Minibinder against a DUF1064 domain-containing protein

The target was a DUF1064 domain-containing protein from Eubacteriales.

Target sequence: MVHMSAKEYREMQGSPKKKKGSKHHNRFVYIYEDGFVAEVKDLTGHGAVVRKYDSKKEYARHKELELLERGGVISDLKWQVPMLINEGFVDGEGKKVRPIYYNADFTYTQDGKEVVEDVKGIDRVTGRPRTTEAFQLKWKLLRGRYPDKIFRIF

Starting binder: SNKEKLYELVREAVKFEQKLEEKAAKNGKGKEEAKEQRDAFMEQMVSFIKQFAAQQREEEEQQ

Every structure here was modelled, and every outcome came from computed interface predictions, not from measured affinities.

The first mutant carried E17M and Q18M, neighbouring mutations in the binder's first helix. It was predicted to bind the target more tightly than the baseline, and both mutations were carried forward. Glu17 had made a salt bridge with the target's Lys63, while Gln18 had held no lasting contact. Met17 packed against the target's Tyr59 and Lys63, and Met18 against its Lys56, Tyr59 and Ala60. The binder also shifted on the target, and its Glu21 gained a hydrogen bond to Tyr59. Probably the flexible, nonpolar methionines suited this surface of ring, methyl and lysine chain better than one ion pair, though the two were not tested apart.

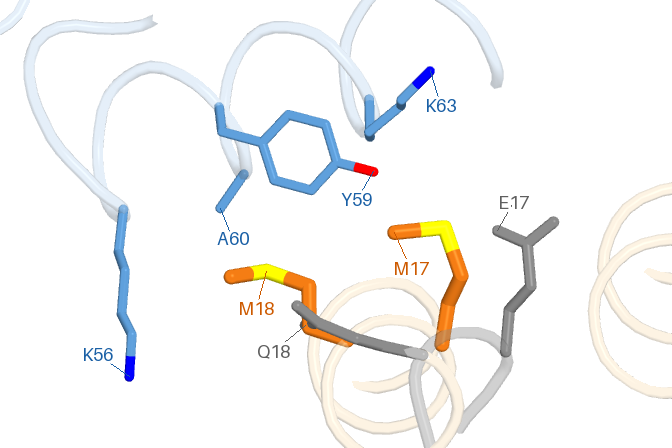
Close-up of E17M and Q18M with the target's Lys56, Tyr59, Ala60 and Lys63; old side chains are gray, new ones orange and target residues blue. The close-ups each come from a single predicted structure, whose polar contacts are dashed; only those that persist from model to model count as bonds in the text.

The next mutant combined V10Y and M18D, both in the first helix. With these two in place, binding was expected to fall far below the baseline, which stayed as it was. Val10 had packed on the target's Glu64, Leu67 and Leu68, and Met18 on Lys56, Tyr59 and Ala60. The model could not place either new side chain reliably, so there were no new contacts to read. A plausible reason is that a bulky aromatic ring replaced a compact side chain while a charge replaced a greasy one, but the shares cannot be divided.

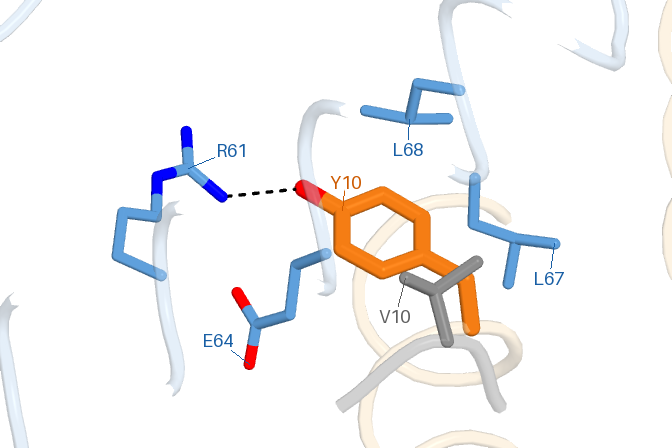
Close-up of V10Y with the target's Arg61, Glu64, Leu67 and Leu68.

R11V and M18H followed, again in the first helix. Their combined effect on predicted target engagement was a reduction relative to the baseline, which was kept. Arg11 had lain against the target's Glu64; Val11 made only slight contact there. His18 kept Tyr59 but lost Lys56 and Ala60, and the binder's Ala25 no longer touched Phe36. Perhaps the more polar histidine was a poorer match than methionine for this largely nonpolar contact, with the loss at position 11 possibly adding to the cost.

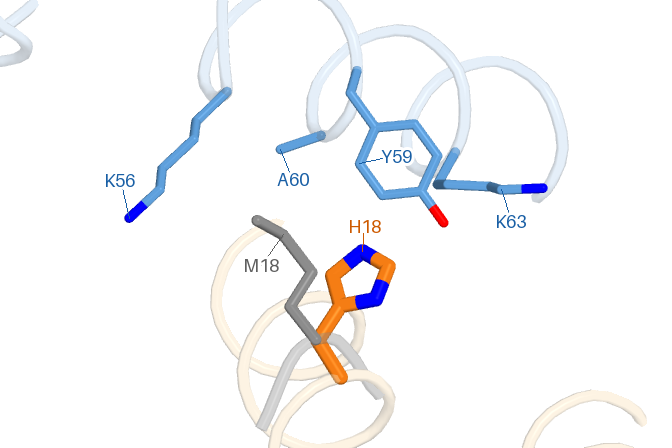
Close-up of M18H with the target's Lys56, Tyr59, Ala60 and Lys63.

The mutant with R11Q in the first helix and K50P in the second was predicted to bind the target less avidly than the baseline, so neither mutation was kept. Gln11 had only a light touch on the target's Glu64, where Arg11 had packed. Lys50 had packed on the target's Gly71, and Pro50 made only marginal contact with Arg70 and Gly71. Proline is poorly tolerated inside helices, which may have contributed, but the two mutations were not separated.

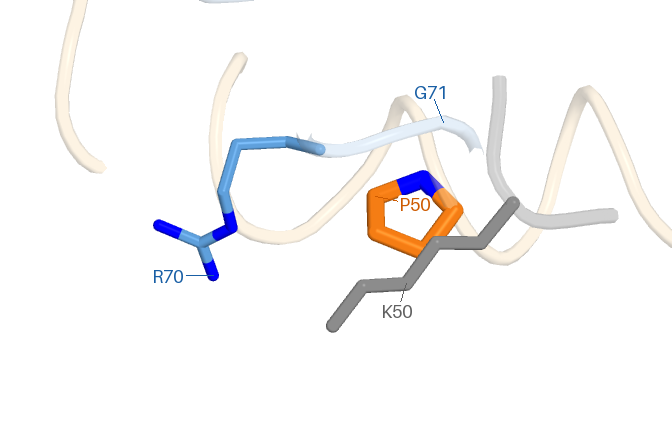
Close-up of K50P with the target's Arg70 and Gly71.

L6F and R11H came next, both in the first helix. The predicted outcome was no real change in binding, and the baseline stood. Phe6 kept the packing of Leu6 on the target's Leu68 and added Val73. His11 still packed on Glu64 and gained a hydrogen bond to it. Against that, Lys3 lost its salt bridge with the target's Asp111, and Val10 lost Leu67. The likeliest reading is that gains and losses roughly cancelled, with position 6 remaining nonpolar.

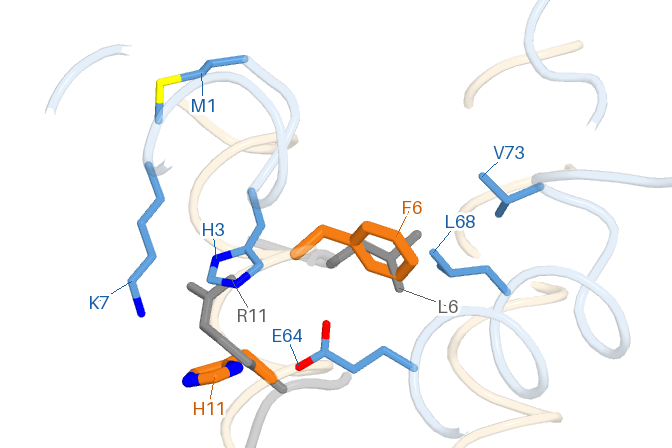
Close-up of L6F and R11H with the target's Met1, His3, Lys7, Glu64, Leu68 and Val73.

L6E in the first helix was paired with M45Q in the second. This mutant was predicted to bind the target less tightly than the baseline, which was retained. Glu6 still lay against the target's Leu68 and reached Val73, and Gln45 held the contact with Leu67 that Met45 had made. Around them, the binder's Tyr7 exchanged Leu68 and its hydrogen bond to Gln110 for Phe154, and Arg11 lost Glu64, although Lys31 gained a salt bridge with Asp34. Burying an acid against leucine and valine was probably unfavorable, even with contact preserved.

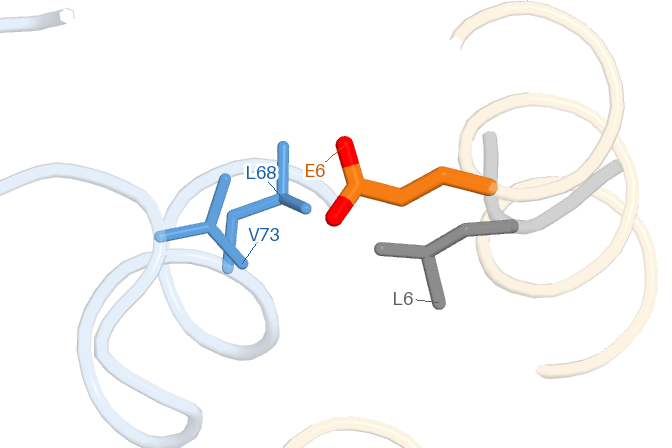
Close-up of L6E with the target's Leu68 and Val73.

With A24I in the first helix and I49V in the second, binding to the target was expected to stay level with the baseline, and the baseline was kept. Ala24 had only grazed the target's Phe36, and Ile24 made no lasting contact. Val49 held Gly71 but lost Leu67, while the neighbouring Val46 picked up Leu67. Valine is slightly smaller than isoleucine and equally nonpolar, which may be why the change was absorbed.

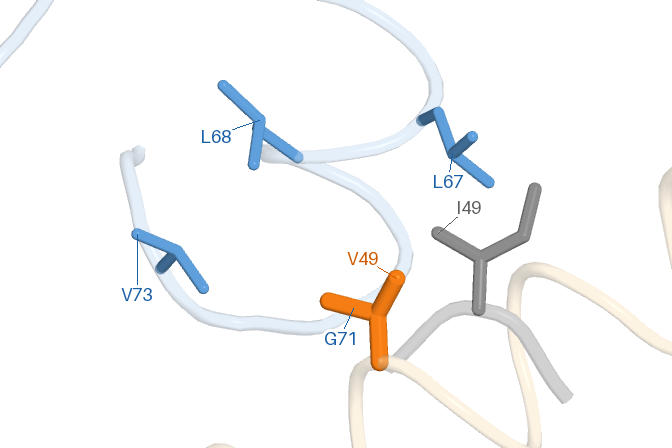
Close-up of I49V with the target's Leu67, Leu68, Gly71 and Val73.

K3N and E21F were then placed together in the first helix. Predicted target engagement was reduced relative to the baseline, and neither was carried forward. Asn3 gave up the salt bridge that Lys3 had made with the target's Asp111. Glu21 had packed on Val37 and Tyr59 and hydrogen-bonded to Tyr59; Phe21 had no lasting target contact. Met17 lost Tyr59 and Lys63 as well. Phenylalanine cannot replace the side-chain hydrogen bond of glutamate, a possible part of the loss, though K3N clouds the reading.

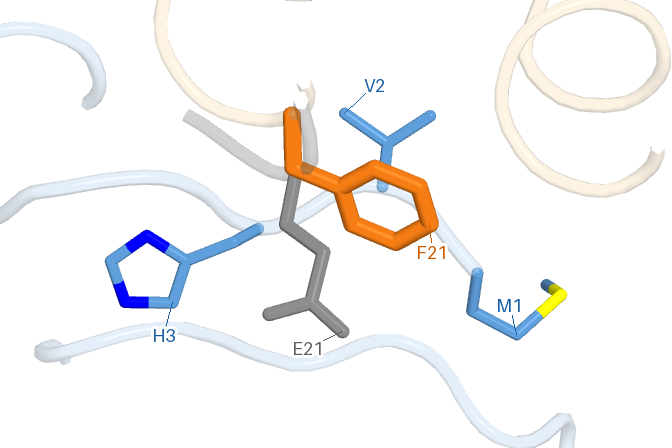
Close-up of E21F, with the old binder laid onto the new pose, showing the target's Met1, Val2 and His3.

K3R near the start of the first helix was joined by K35M in the second. This mutant was predicted to bind the target more avidly than the baseline, and it became the new baseline. Arg3 kept the salt bridge with the target's Asp111, one positive charge standing in for another. Lys35 had hardly met the target's Asp34, whereas Met35 packed on Gly35 and Phe36. The new nonpolar contact with Phe36 is the more visible change and may account for the gain, but the pair was tested as one.

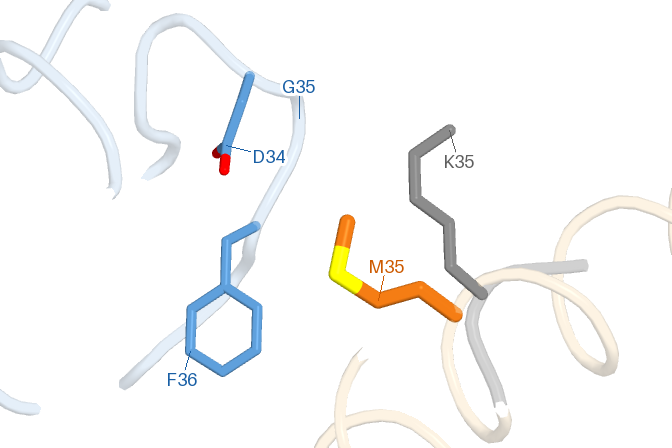
Close-up of K35M with the target's Asp34, Gly35 and Phe36.

E22D in the first helix and A53V in the second gave no real change in predicted binding, and the baseline was left alone. Asp22 preserved the salt bridge of Glu22 with the target's Lys56. Val53, like Ala53, made only slight contact, now with Gly71, Gly72 and Val73. Leu6 lost its packing on Leu68, and Arg38 its hydrogen bond to the backbone of Gly35. Keeping the acid probably helped hold the prediction steady.

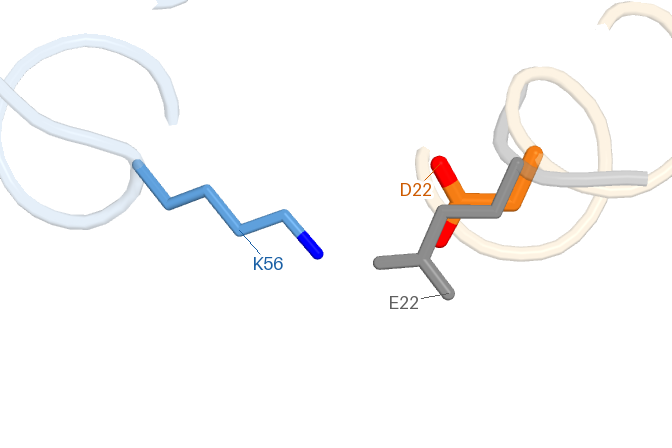
Close-up of E22D with the target's Lys56.

Q44G and Q62A, both in the second helix, made a mutant predicted to bind the target about as tightly as the baseline, which was not replaced. Neither glutamine had touched the target for any length, and neither replacement did. Met35 lost Phe36, and Arg38 lost the backbone of Gly35. The result presumably reflects two positions facing away from the interface.

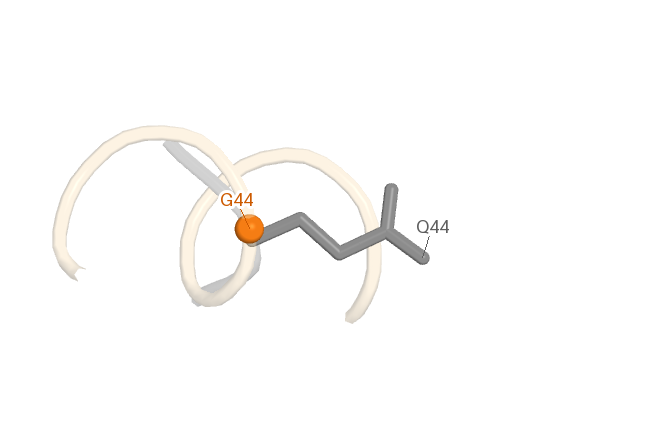
Close-up of Q44G, where no target residue is close enough to be drawn.

A13T in the first helix was tried with K31A in the second. Binding to the target was expected to remain level with the baseline, so the baseline was kept. Position 13 touched the target's Leu67 only lightly before and after. Lys31 had packed on Phe36 and His46 and hydrogen-bonded to His46; Ala31 retained only Phe36. Leu6 lost Leu68, and Met17 lost Tyr59 and Lys63. Alanine cannot make that side-chain hydrogen bond, so the bond was probably not essential to the prediction.

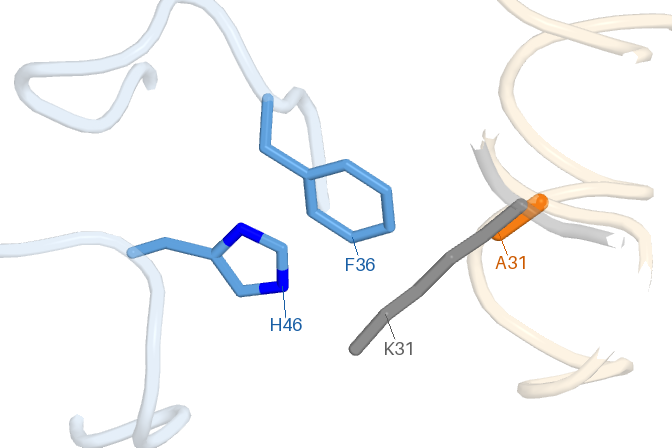
Close-up of K31A with the target's Phe36 and His46.

M17L in the first helix and I49L in the second came together next. Predicted engagement of the target was reduced relative to the baseline, which stayed in place. Leu17 left Tyr59 and Lys63 for a faint contact with Leu67. Leu49 kept Leu67 and Gly71 and added Leu68, while Leu6 lost Leu68 and Arg38 lost the backbone of Gly35. The contacts do not fully explain this result: the previous mutant had lost the same Met17 contacts without a predicted penalty.

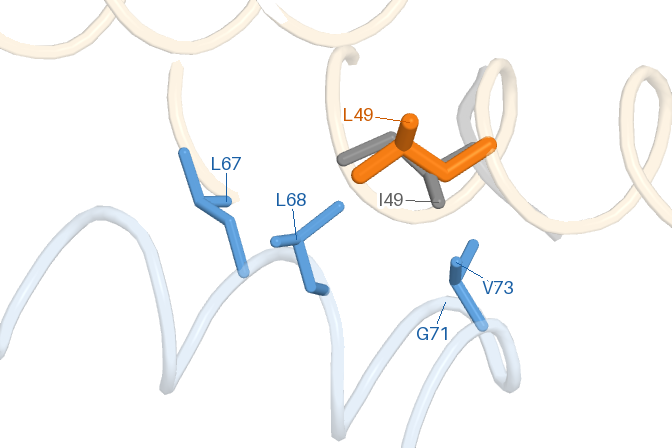
Close-up of I49L with the target's Leu67, Leu68, Gly71 and Val73.

The V10L, E21A mutant, changed twice in the first helix, was predicted to bind the target far less avidly than the baseline. Neither mutation was kept. Leu10 held all three of Val10's partners, Glu64, Leu67 and Leu68. Ala21 barely reached Val37 and lost both the packing and the hydrogen bond to Tyr59. Met17 also lost Tyr59, and Met35 lost Phe36. Removing the polar, longer side chain at 21 may explain part of the drop, but V10L cannot be cleared.

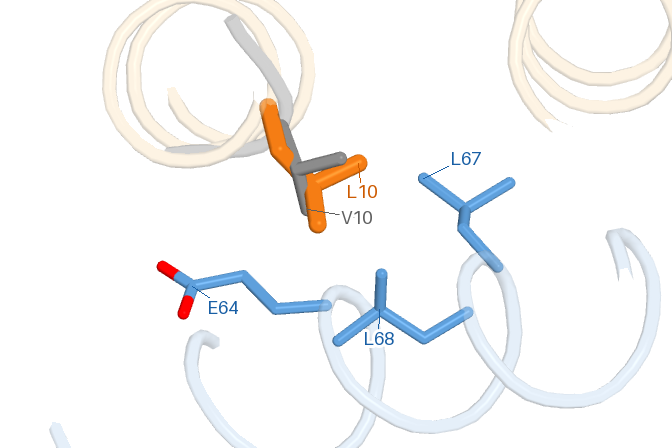
Close-up of V10L with the target's Glu64, Leu67 and Leu68.

R3E and R11K, in the first helix, produced no real change in predicted binding, and the baseline remained. Glu3 lost the salt bridge with the target's Asp111, as expected of two like charges. Lys11 kept a positive charge near Glu64 but made less contact than Arg11. Leu6 lost Leu68, and Met17 lost Tyr59 and Lys63. The ion pair at position 3 was therefore probably not a large contributor.

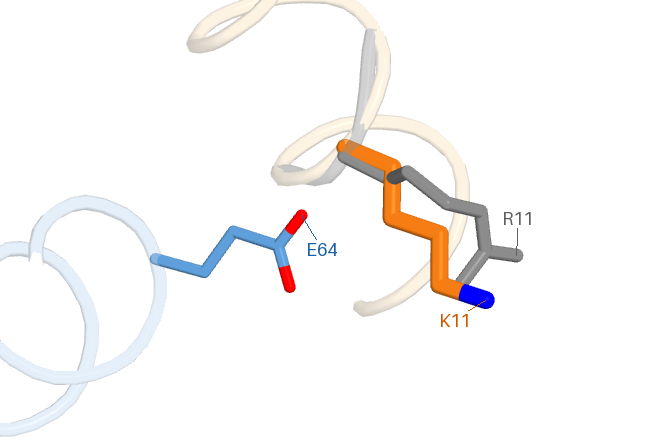
Close-up of R11K with the target's Glu64.

L6Q and Y7W were adjacent mutations in the first helix. Their mutant was predicted to bind the target less tightly than the baseline, which was kept. Leu6 had packed on Leu68; Gln6 only brushed Val73. Tyr7 had packed on Leu68 and hydrogen-bonded to Gln110, and Trp7 made only slight contacts with Arg61, Leu68 and Gln110. Replacing nonpolar leucine with a polar amide probably weakened the fit, though the tryptophan may share the cost.

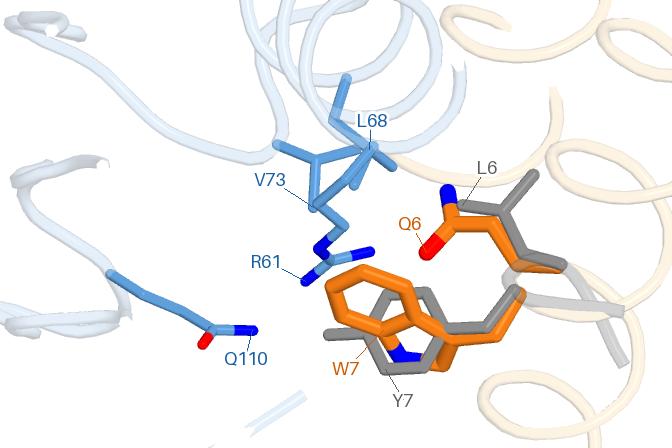
Close-up of L6Q and Y7W with the target's Arg61, Leu68, Val73 and Gln110.

R3K and E22D were combined in the first helix. Binding was expected to stay level with the baseline, and no mutation was adopted. Lys3 re-formed the salt bridge with the target's Asp111, just as its charge would suggest. Asp22 this time lost Lys56 and sat near the like-charged Glu39 of the target, and Lys31 lost its packing on His46. Since returning to lysine at 3 cost nothing visible, K35M looks the likelier source of the earlier gain made with K3R.

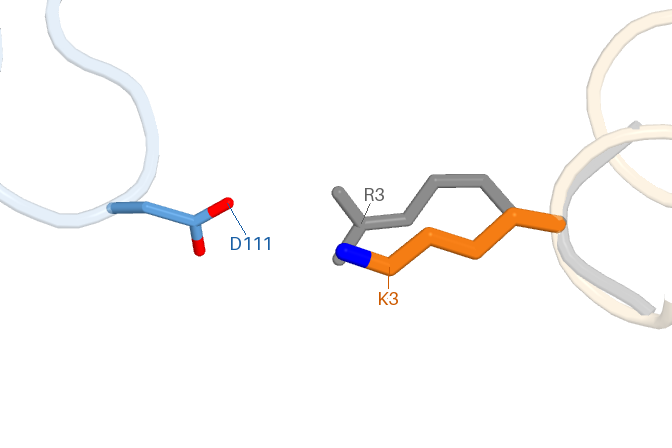
Close-up of R3K, with the old binder laid onto the new pose, showing the target's Asp111.

V10M and A24I, both in the first helix, left predicted target engagement comparable to the baseline, which was retained. Met10 kept Glu64 and Leu68 but not Leu67. Ile24 now packed on Phe36, which Ala24 had only grazed, and Leu6 lost Leu68. Methionine's flexible nonpolar chain may have allowed it to stand in for valine, with the added Phe36 contact possibly compensating.

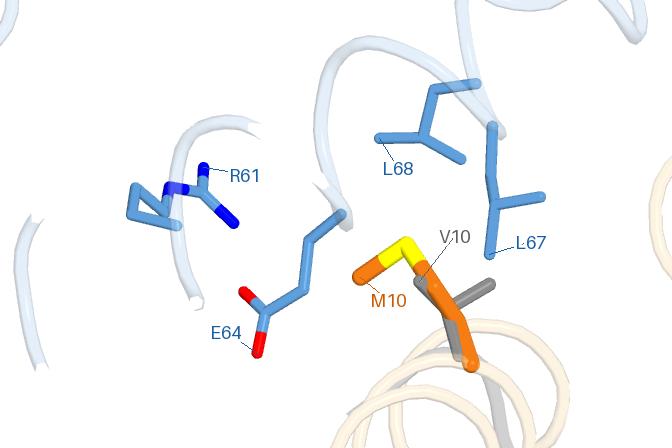
Close-up of V10M with the target's Arg61, Glu64, Leu67 and Leu68.

R3N in the first helix was paired with K50R in the second. This mutant was predicted to bind the target just as the baseline did, and it was not carried forward. Asn3 lost the salt bridge with Asp111. Arg50 kept the packing on Gly71 and added a hydrogen bond to the backbone of the target's Arg70. That new bond may have offset the lost ion pair.

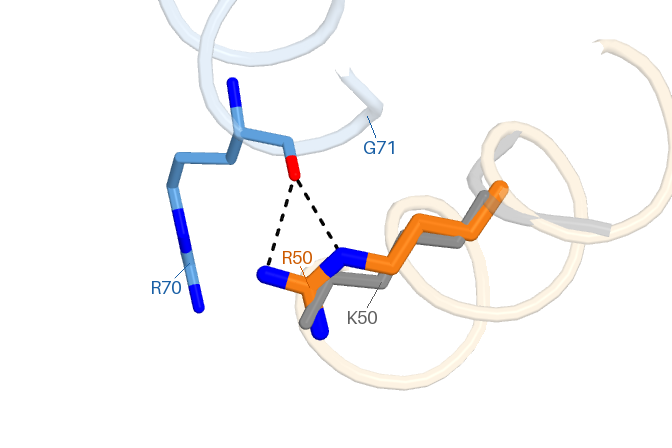
Close-up of K50R with the target's Arg70 and Gly71.

The overall best by prediction was the baseline set by K3R and K35M on top of E17M and Q18M; it was predicted to bind better than the starting design.

Final binder: SNREKLYELVREAVKFMMKLEEKAAKNGKGKEEAMEQRDAFMEQMVSFIKQFAAQQREEEEQQ

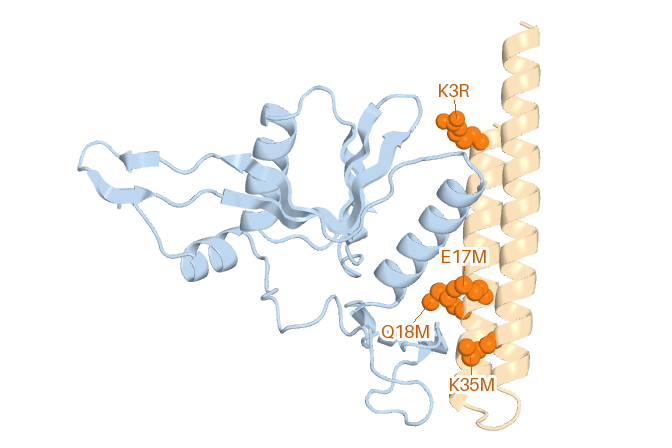
The whole final complex, with the target pale blue, the binder pale orange and the side chains that differ from the start shown as orange spheres.

What the predictions favor is a nonpolar strip along the first helix, supported by the second. Position 6 should stay nonpolar: leucine and phenylalanine held up against the target's Leu68, while both mutants with a polar or acidic residue there fell. Position 10 faces Glu64, Leu67 and Leu68 and accepted valine or methionine; tyrosine and leucine appeared only in mutants that fell sharply, each with a second mutation that may share the blame. Methionines at 17 and 18 suit Tyr59 and its surroundings, and aspartate or histidine at 18 is best avoided. Glutamate at 21, which pairs packing with a hydrogen bond to Tyr59, is worth keeping, since both mutants without it lost ground.

On the second helix, methionine at 35 is favored for Gly35 and Phe36, and a nonpolar residue at 49 for Leu67 and Gly71, where valine was tolerated and leucine was in doubt. Position 50 accepted lysine or arginine beside Gly71, but proline is a risk. At position 11, losing contact with Glu64 gave mixed results, so arginine is a sensible default more than a proven need. The salt bridge from position 3 to Asp111 looks optional, as do the lysine at 31 and the exact acid at 22. Positions 44 and 62 can probably be chosen for other reasons, such as folding or solubility.